# A minibinder against the helix and strand surface of an OmpA family protein

The surface covered by the binder comprised a helix, a neighbouring strand and several loops of an OmpA family protein from Betaproteobacteria. It combined small hydrophobic patches with charged side chains of both signs.

Target sequence: MKQLMLYGLVCGLLLGCAGNRARTLDPAVQAAQEKAAAEKAVLEKKIETNMAIDPNFIPFQKLSPKLDDIGKGQLLRLLPRLKASKAIVVRGYCYRGDIGNAKAASQARAVEVKDFMTKAGIPENHITVRFDTGRKLHGVQLHYK

Starting binder sequence: DEDDEVLKLILKGTRDQKMYVHMNYFKEMYKDILEKLARGQDDEEVKEEIRALIKLMTDFFEEMAAEQ

The predicted pose of the binder on its target:
């Protein structure tokens, strides 16, 4: 008798709360969820666009050493192939005709990609960092076997 | 490239390598801005570079703190 009454009270409270929230979804919450889904779709399209051009080239913005969400998403899609390799070259690109600190930028970009890869479980001794400031490129090129 | 091999020998962990290359990038960007100011350049290009440096440094230190 006591146990049944307690369970009925608890179930009623949980069902009431869950039912009300499910039946009357807050329009602001729904709008935020739709915006998040749209932002994710835009991100995935940009990743697919980059990979259609060259899956092994991770673009960077001209004045930034930061690995952004597009680049991270591209690297995530490459992880199975990168994990299967024992020799990966990560070559940072920053054109010296575009900025005065191109060597520093190319090194920072390559190390950003290496850091992502090691955090994803790729052994450090599989990864070699290189840089290039001669080509009109901004990003990181991957070479692996 | 010799620079990659030197980075390996001097910096043993990826976090240390990341810190070193970003600090060097910020230093070089700061030096470029100072040279432009010393030449008397005071235009929107220099102002944007100052804003970019501040934002890049702020974002980087927040990222490194969050990784703790």
């Amino acid at each position: 008798m006591k146990q049944l009454m307690l369970y009925g009270l608890v179930c009623g409270l949980l069902l009431g709360c869950a039912g009300n929230r499910a039946r009357t979804l807050d329009p602001a919450v729904q709008a935020a969820q739709e915006k998040a889904a749209a932002e994710k779709a835009v991100l995935e399209k940009k990743i697919e666009t980059n990979m259609a051009i060259d899956p092994n080239f991770i673009p960077f913005q001209k004045l930034s050493p930061k690995l952004d969400d597009i680049g991270k998403g591209q690297l995530l899609r490459l992880l199975p192939r990168l994990k299967a390799s024992k020799a990966i070259v990560v070559r940072g690109y920053c054109y010296r005709g575009d900025i005065g600190n191109a060597k520093a930028a190319s090194q920072a970009r390559a190390v950003e990609v290496k850091d992502f890869m090691t955090k994803a479980g790729i052994p450090e001794n599989h990864i070699t960092v290189r840089f290039d400031t001669g080509r009109k490129l901004h990003g990181v090129q991957l070479h692996y076997k | 490239d010799e620079d990659d091999e030197v980075l390996k020998l001097i910096l043993k962990g990826t976090r240390d390598q990341k810190m070193y290359v970003h600090m060097n990038y910020f230093k070089e960007m700061y030096k470029d801005i100072l040279e432009k100011l010393a030449r008397g350049q005071d235009d929107e290009e220099v102002k944007e570079e100052i804003r970019a440096l501040i934002k890049l440094m702020t974002d980087f230190f927040e990222e490194m703190a969050a990784e703790q």

All structures and binding outcomes described here were computed, and none was measured in an assay.

The 68-residue binder had a short N-terminal strand and two helices. Its first helix lay across target Ala104, Ala108 and Val111, while its N-terminal segment approached target Val129 to Phe131. A script chose the mutations, and each candidate was compared with the template, the best design up to that point. Residues belong to the binder unless assigned to the target.

## The helical face and its margins

The first candidate carried glutamate in place of Asp4, lysine in place of Glu5 and phenylalanine in place of Val21. It was predicted to bind about as well as the template. Phe21, in the first helix, covered the same target residues as valine (Gln107, Ala108 and Val111), so its bulk found no new partner. Glu4 lost the aspartate's contacts with target Val129 and Arg130, while Asp59 gained a salt bridge to target Lys66.

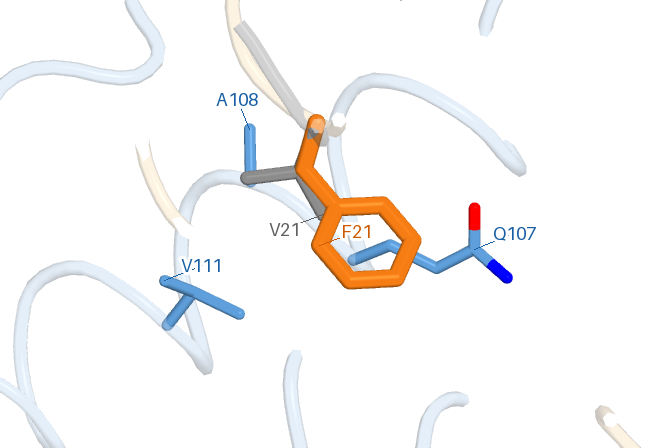
Phenylalanine in place of Val21 beside target Gln107, Ala108 and Val111, with the old side chain gray, the new one orange and target residues blue. In every panel, a dashed line is a polar contact in that particular model; some don't hold up in repeat predictions, and the text doesn't count them.

With alanine in place of Glu5, aspartate in place of Gly13 and aspartate in place of Glu67, one would expect essentially unchanged binding. Position 5 still made no lasting contact, and Asp67, near the C-terminus, preserved the salt bridge to target Lys119. Asp13 brought a like charge near target Glu124 without evident net cost.

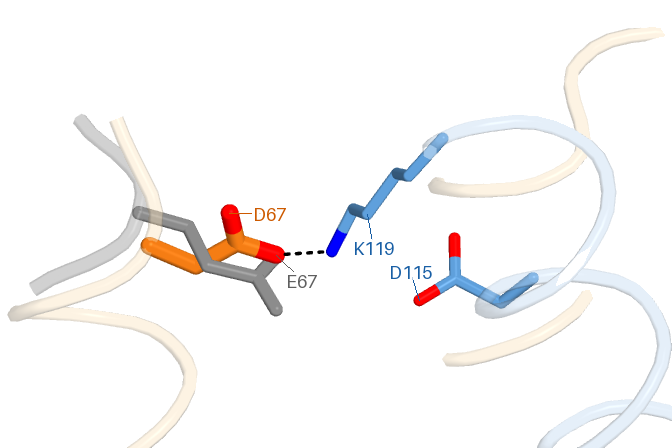
Aspartate in place of Glu67, with target Asp115 and Lys119.

Leucine in place of Thr14, glutamine in place of Asn24 and glutamate in place of Asp32 brought a predicted loss in affinity. The complex could not be modelled reliably. Thr14, at the start of the first helix, had hydrogen-bonded to target Glu124, and leucine has no polar side chain to offer. The other two positions had only grazed the target, making position 14 a plausible but unproven cause.

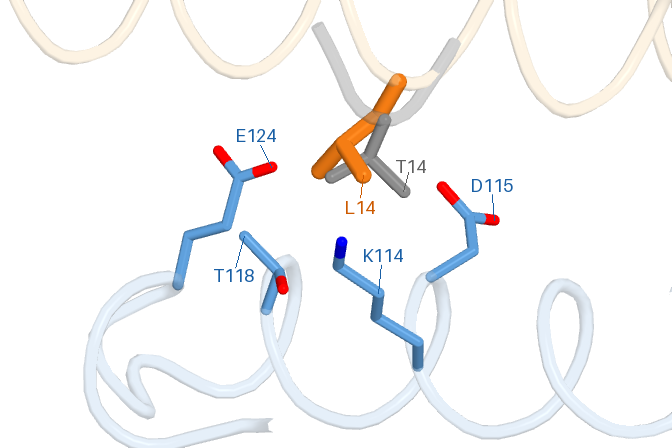
Leucine in place of Thr14, with target Lys114, Asp115, Thr118 and Glu124.

The mutant with proline in place of both Asp3 and His22, and valine in place of Glu67, was predicted to bind far less avidly. No dependable binding geometry emerged. The mutations removed side chains that had paired with target Lys103, Glu112 and Lys119, respectively, and a proline in mid-helix probably also disturbed the fold.

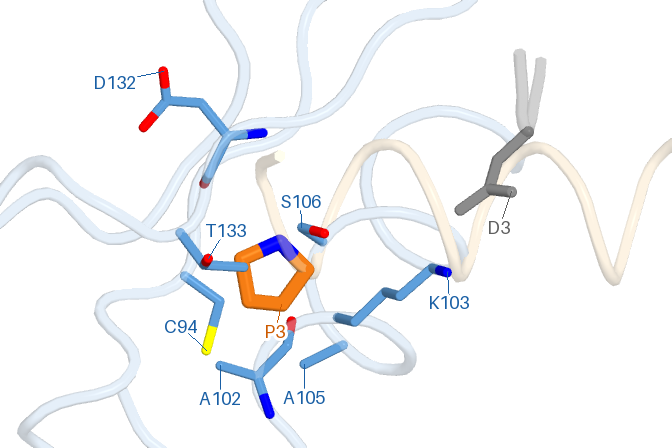
Proline in place of Asp3, overlaid on the earlier design's pose, near target Lys103, Asp132 and Thr133.

One would expect weaker binding from glutamate in place of Asp4, methionine in place of Gln17 and leucine in place of Glu67. The binder's placement was again uncertain. Glu4 had been tolerated earlier, so suspicion fell on the two hydrophobic replacements, which could not reproduce the hydrogen bond from Gln17 to target Lys114 or the salt bridge from Glu67 to target Lys119.

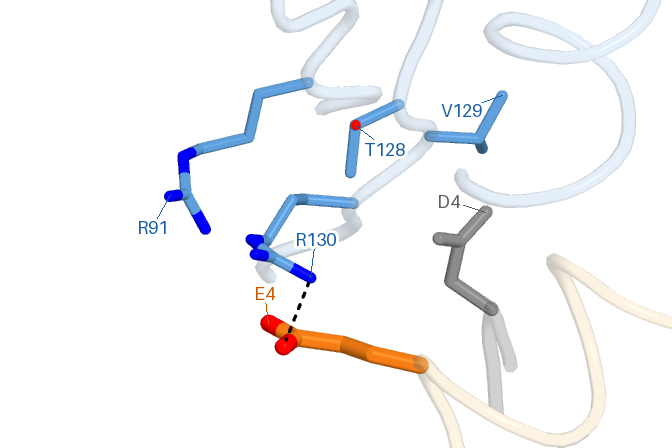
Glutamate in place of Asp4, with target Arg91, Thr128, Val129 and Arg130.

Arginine in place of Lys18, histidine in place of Tyr25 and aspartate in place of Glu63 left predicted affinity roughly level. Arg18 kept the salt bridges to target Glu112 and Asp115. His25 retained the packing around target Pro65, exchanging a hydrogen bond to the backbone of target Leu63 for one to target Asn101. In the second helix, Asp63 paired with target Lys66.

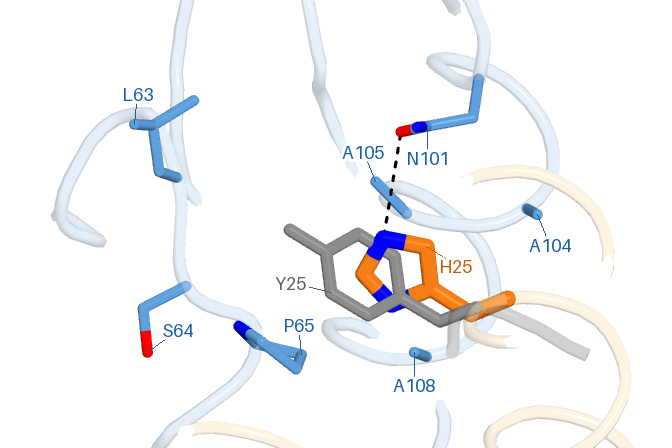
Histidine in place of Tyr25, among target Leu63, Pro65, Asn101, Ala104 and Ala105.

## The strand edge and the start of the first helix

The mutant with glutamine in place of Glu5 was predicted to bind far more avidly than the template. Whereas glutamate had made no stable contact, Gln5 rested against target Phe131 and formed a main-chain hydrogen bond with it. Asp3 switched from target Lys103 to Arg96, and Asp4 gained a salt bridge to target Arg91. Glutamine seemed to help the whole segment settle along the target strand. Removing the negative charge was an insufficient explanation, since the lysine and alanine candidates had shown no gain. This design became the template.

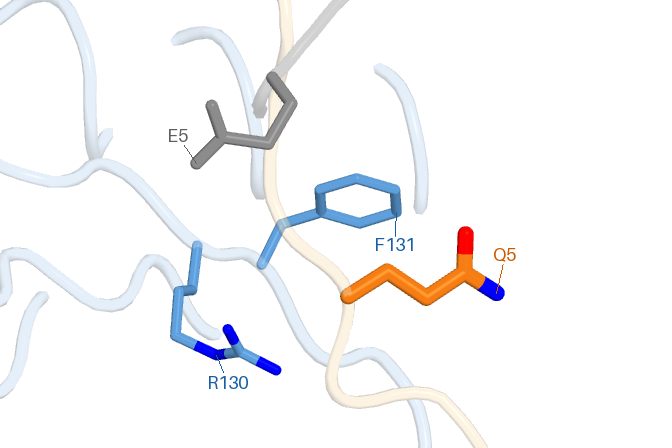
Glutamine in place of Glu5, with the old binder overlaid on the new pose, beside target Arg130 and Phe131.

With valine in place of Thr14 as the only mutation, one would expect much weaker binding. In this template, threonine hydrogen-bonded to target Asp115 and Thr118. Valine, similar in shape but lacking the hydroxyl, kept only the packing against target Lys114 and Asp115, and the distant salt bridges to target Arg91 and Arg96 also disappeared. The hydroxyl appeared important to this particular arrangement.

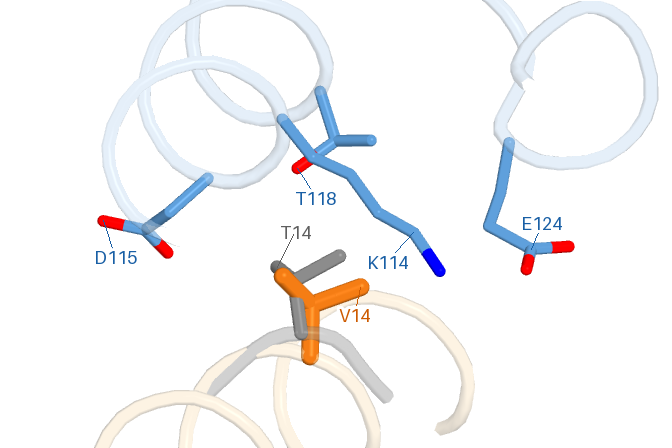
Valine in place of Thr14, with target Lys114, Asp115, Thr118 and Glu124.

Threonine in place of Asp3, tryptophan in place of Tyr25 and asparagine in place of Leu56 lowered the predicted affinity. Thr3 reached target Gln107 and Phe131 but gave up the salt bridge to target Arg96, and Asp4 lost target Arg91. Trp25 lacked the tyrosine's hydrogen bond to the backbone of target Leu63, although Asn56 now supplied one from the second helix. The losses presumably outweighed the gains.

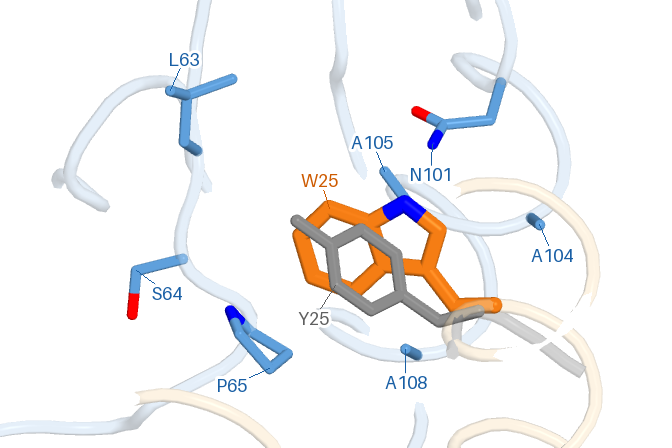
Tryptophan in place of Tyr25, among target Leu63, Ser64, Pro65, Ala104 and Ala105.

The candidate with asparagine in place of Asp4, glutamate in place of Gln5 and valine in place of Thr14 was predicted to bind less avidly. Position 5 disengaged from target Phe131, and Asn4 lay against target Thr128 and Val129, without the aspartate's salt bridges. Val14 again formed no hydrogen bonds, so both the strand and the helix had lost polar contacts.

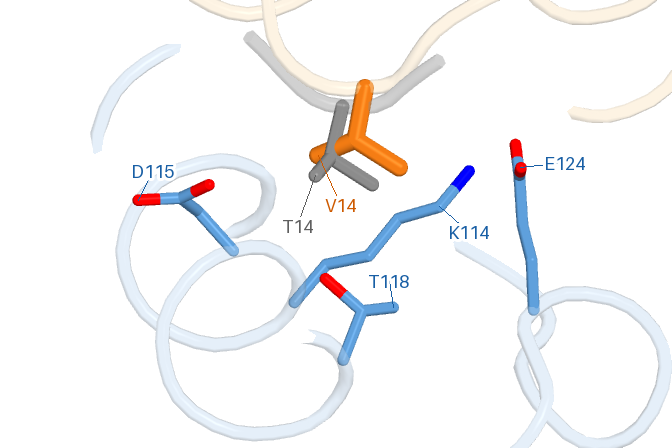
Valine in place of Thr14, near target Lys114, Asp115, Thr118 and Glu124.

One would expect far weaker binding with asparagine in place of Glu2, valine in place of Thr14 and lysine in place of Glu28. The model gave no trustworthy placement. Glu2 and Glu28 had made little or no contact, and Val14 alone had been very costly in this template, so it might have accounted for the result.

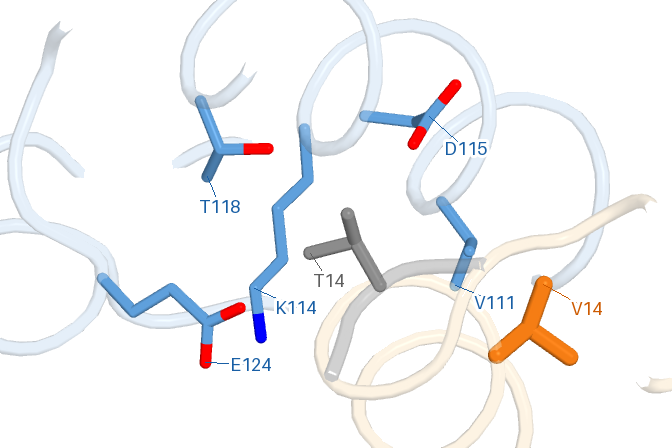
Valine in place of Thr14, overlaid on the earlier design's pose, near target Val111, Asp115, Thr118 and Glu124.

Glutamate in place of Asp3, with asparagine in place of both Asp4 and Leu56, gave a predicted gain in affinity. Glu3 lay against target Asp132 and Gly134. Asn4 hydrogen-bonded to target Arg91 without placing a negative charge beside target Asp132. Asn56 bonded to the backbone of target Leu63 and packed against target Pro65, which leucine had only brushed. Both asparagines had appeared in less favorable candidates, so their value probably depended on context. All three mutations entered the template.

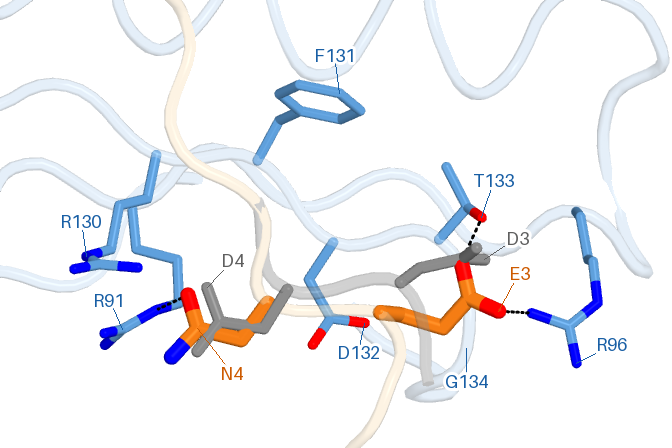
Glutamate in place of Asp3 and asparagine in place of Asp4, with target Arg91, Arg96, Asp132 and Gly134.

## The connecting loop and the helical contacts

The mutant with phenylalanine in place of Leu9, arginine in place of Glu28 and lysine in place of Glu67 was predicted to bind far less avidly. Phe9, in the loop after the strand, gained contact with target Val111, but neighbouring Leu7 lost target Phe131. Arg28 withdrew from target Ala104, and the charge reversal at position 67 abolished the salt bridge to target Lys119. No single cause could be isolated.

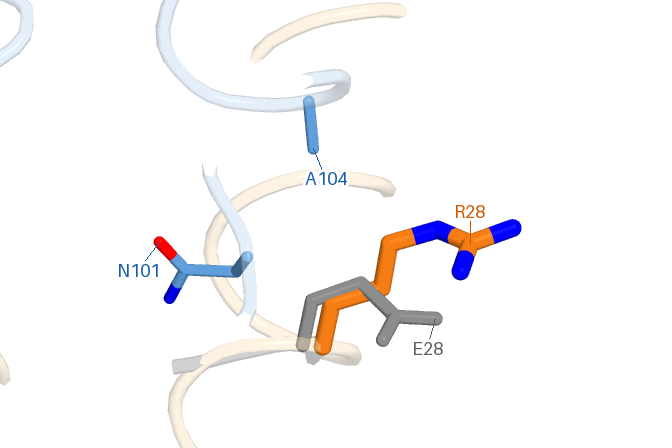
Arginine in place of Glu28, with target Asn101 and Ala104.

With lysine in place of Leu7, aspartate in place of Gln17 and glycine in place of Asp59, one would expect weaker binding. Leu7 had packed against target Gln107, Val129 and Phe131 and paired with the backbone of target Val129. Lysine, probably ill-suited to this largely hydrophobic patch, did neither. The links from positions 17 and 59 to target Lys114 and Lys66 also vanished, the binder shifted, and Gln5 left target Phe131.

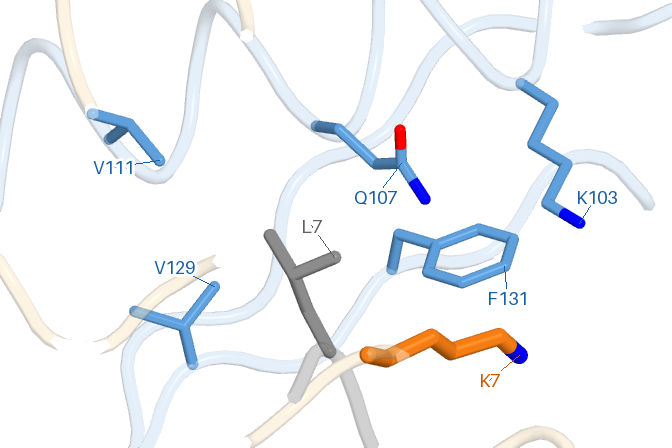
Lysine in place of Leu7, with target Gln107, Val129 and Phe131.

Lysine in place of His22 produced a predicted loss in affinity. It kept the contact with target Pro65 and replaced the histidine's hydrogen bond and packing at target Glu112 with a salt bridge. Farther away, Gln5 and Val6 lost their strand contacts. The compact ring may have positioned the helix better than a flexible chain, despite the lysine's complementary charge.

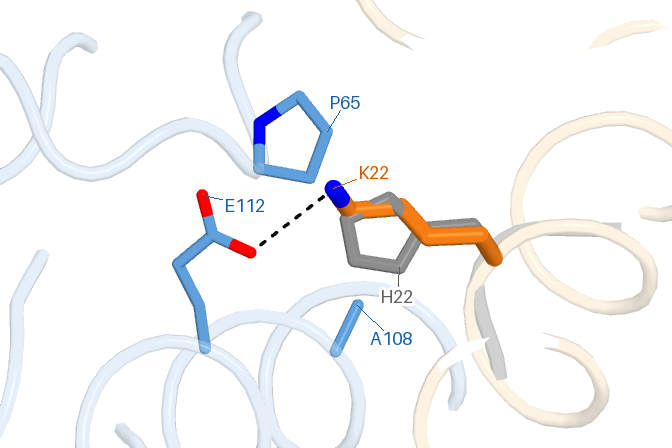
Lysine in place of His22, with target Pro65, Ala108 and Glu112.

The candidate with arginine in place of both His22 and Asn56, and histidine in place of Tyr25, was predicted to bind far less avidly. Its position on the target remained unresolved. All three original residues had contacted target Pro65, and Tyr25 and Asn56 had bonded to the backbone of target Leu63. Since His25 had been tolerated before, crowding by the two arginines was a plausible explanation.

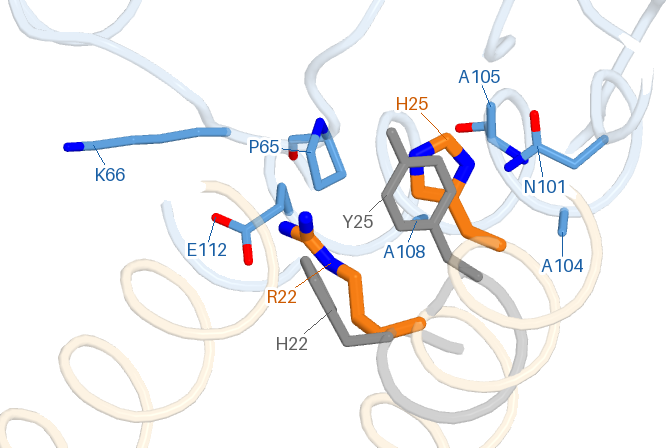
Histidine in place of Tyr25 and arginine in place of His22, overlaid on the earlier design's pose, near target Pro65, Ala104 and Glu112.

One would expect about equal binding with glutamate in place of both Gln5 and Val6, and valine in place of Thr14. This time Glu5 kept the main-chain bond to target Phe131, and Glu6 added a salt bridge to target Arg130. Val14 lost the hydrogen bonds to target Glu124, but Gln17 formed one instead. These gains may have compensated, suggesting that neither Gln5 nor Thr14 was indispensable in every setting.

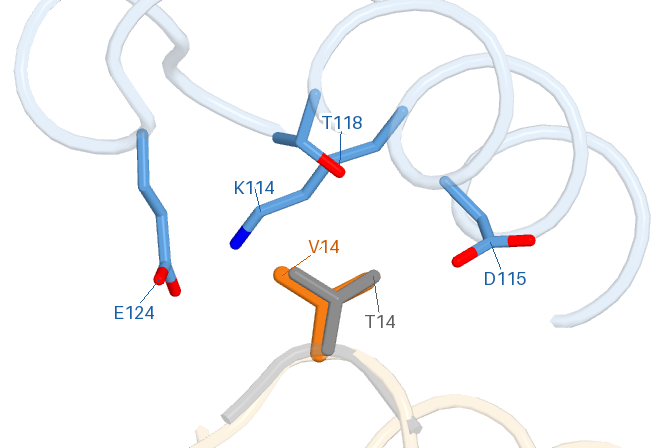
Valine in place of Thr14, beside target Lys114, Asp115, Thr118 and Glu124.

## The N-terminal loop and the periphery

Aspartate in place of both Glu2 and Glu3, with threonine in place of Val21, raised the predicted affinity. Position 2, previously unengaged, formed a salt bridge with target Lys103, packed against target Phe131 and paired with the backbone of target Thr133. Asp3 recovered its salt bridge to target Arg96. Thr21 kept target Val111 but lost target Ala108, so the shorter acids were the likelier source of the gain. The three mutations were carried forward together.

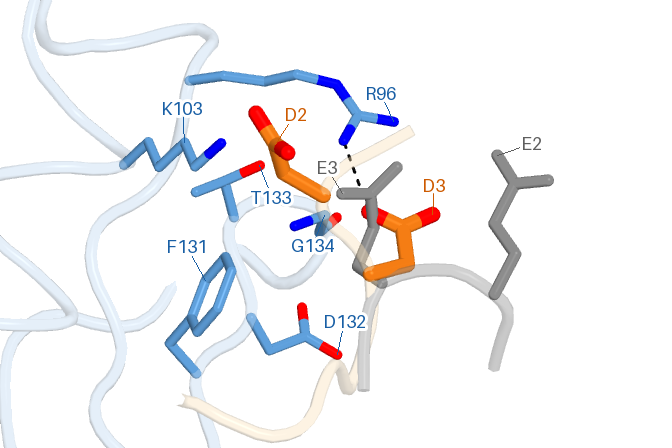
Aspartate in place of Glu2 and Glu3, with target Arg96, Lys103, Phe131 and Thr133.

The mutant with alanine in place of Gly13, glutamine in place of Glu28 and valine in place of Ala52 was predicted to bind far less avidly. Local changes were modest: Ala13 made no stable contact, Gln28 moved from target Ala104 to Asn101, and Val52 still touched target Leu63. Asp2 lost target Lys103 and Phe131, but the contacts did not reveal why.

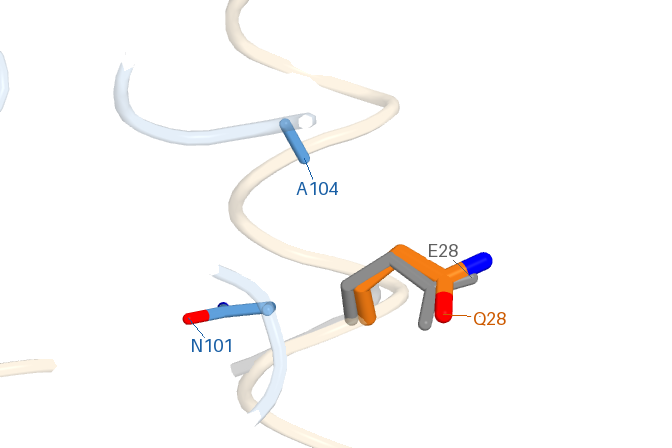
Glutamine in place of Glu28, with target Asn101 and Ala104.

## The interface as a whole

The best design was the candidate that introduced Asp2 and Thr21. It also differed from the starting binder at Asn4, Gln5 and Asn56, and was predicted to bind far more strongly, with a confidently modelled interface.

Final binder sequence: DDDNQVLKLILKGTRDQKMYTHMNYFKEMYKDILEKLARGQDDEEVKEEIRALIKNMTDFFEEMAAEQ

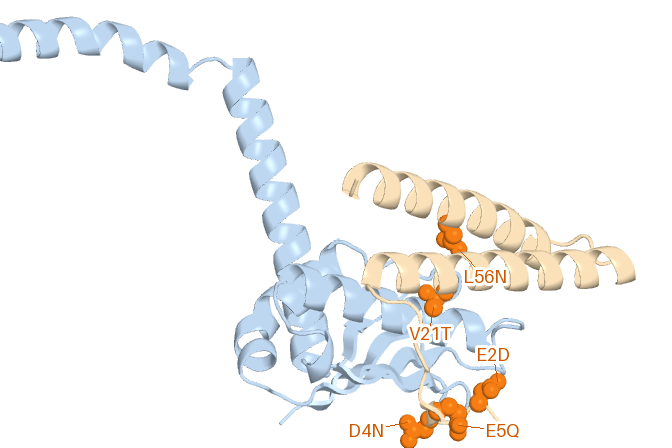
The final complex, with the target pale blue, the binder pale orange and side chains that differ from the start as orange spheres.

The predictions favored an N-terminal segment paired along target Val129 to Thr133. This was best served by short acids at positions 2 and 3 facing target Lys103 and Arg96, amides at positions 4 and 5, and a hydrophobic Leu7 against target Val129 and Phe131.

On the helical face, they favored a hydroxyl at position 14, hydrogen bonding from Gln17 to target Lys114, and a basic residue at position 18 facing target Asp115. His22, Tyr25 and Asn56 supplied rings and hydrogen-bonding groups around target Pro65, while acids at positions 59 and 67 met target Lys66 and Lys119.

The changes to avoid, mostly inferred from combined mutations, were proline or long basic side chains at position 22, lysine at position 7, loss of the acid at position 67, and uncompensated removal of the Thr14 hydroxyl. An added local contact seldom offset a loosened strand pairing in the predictions.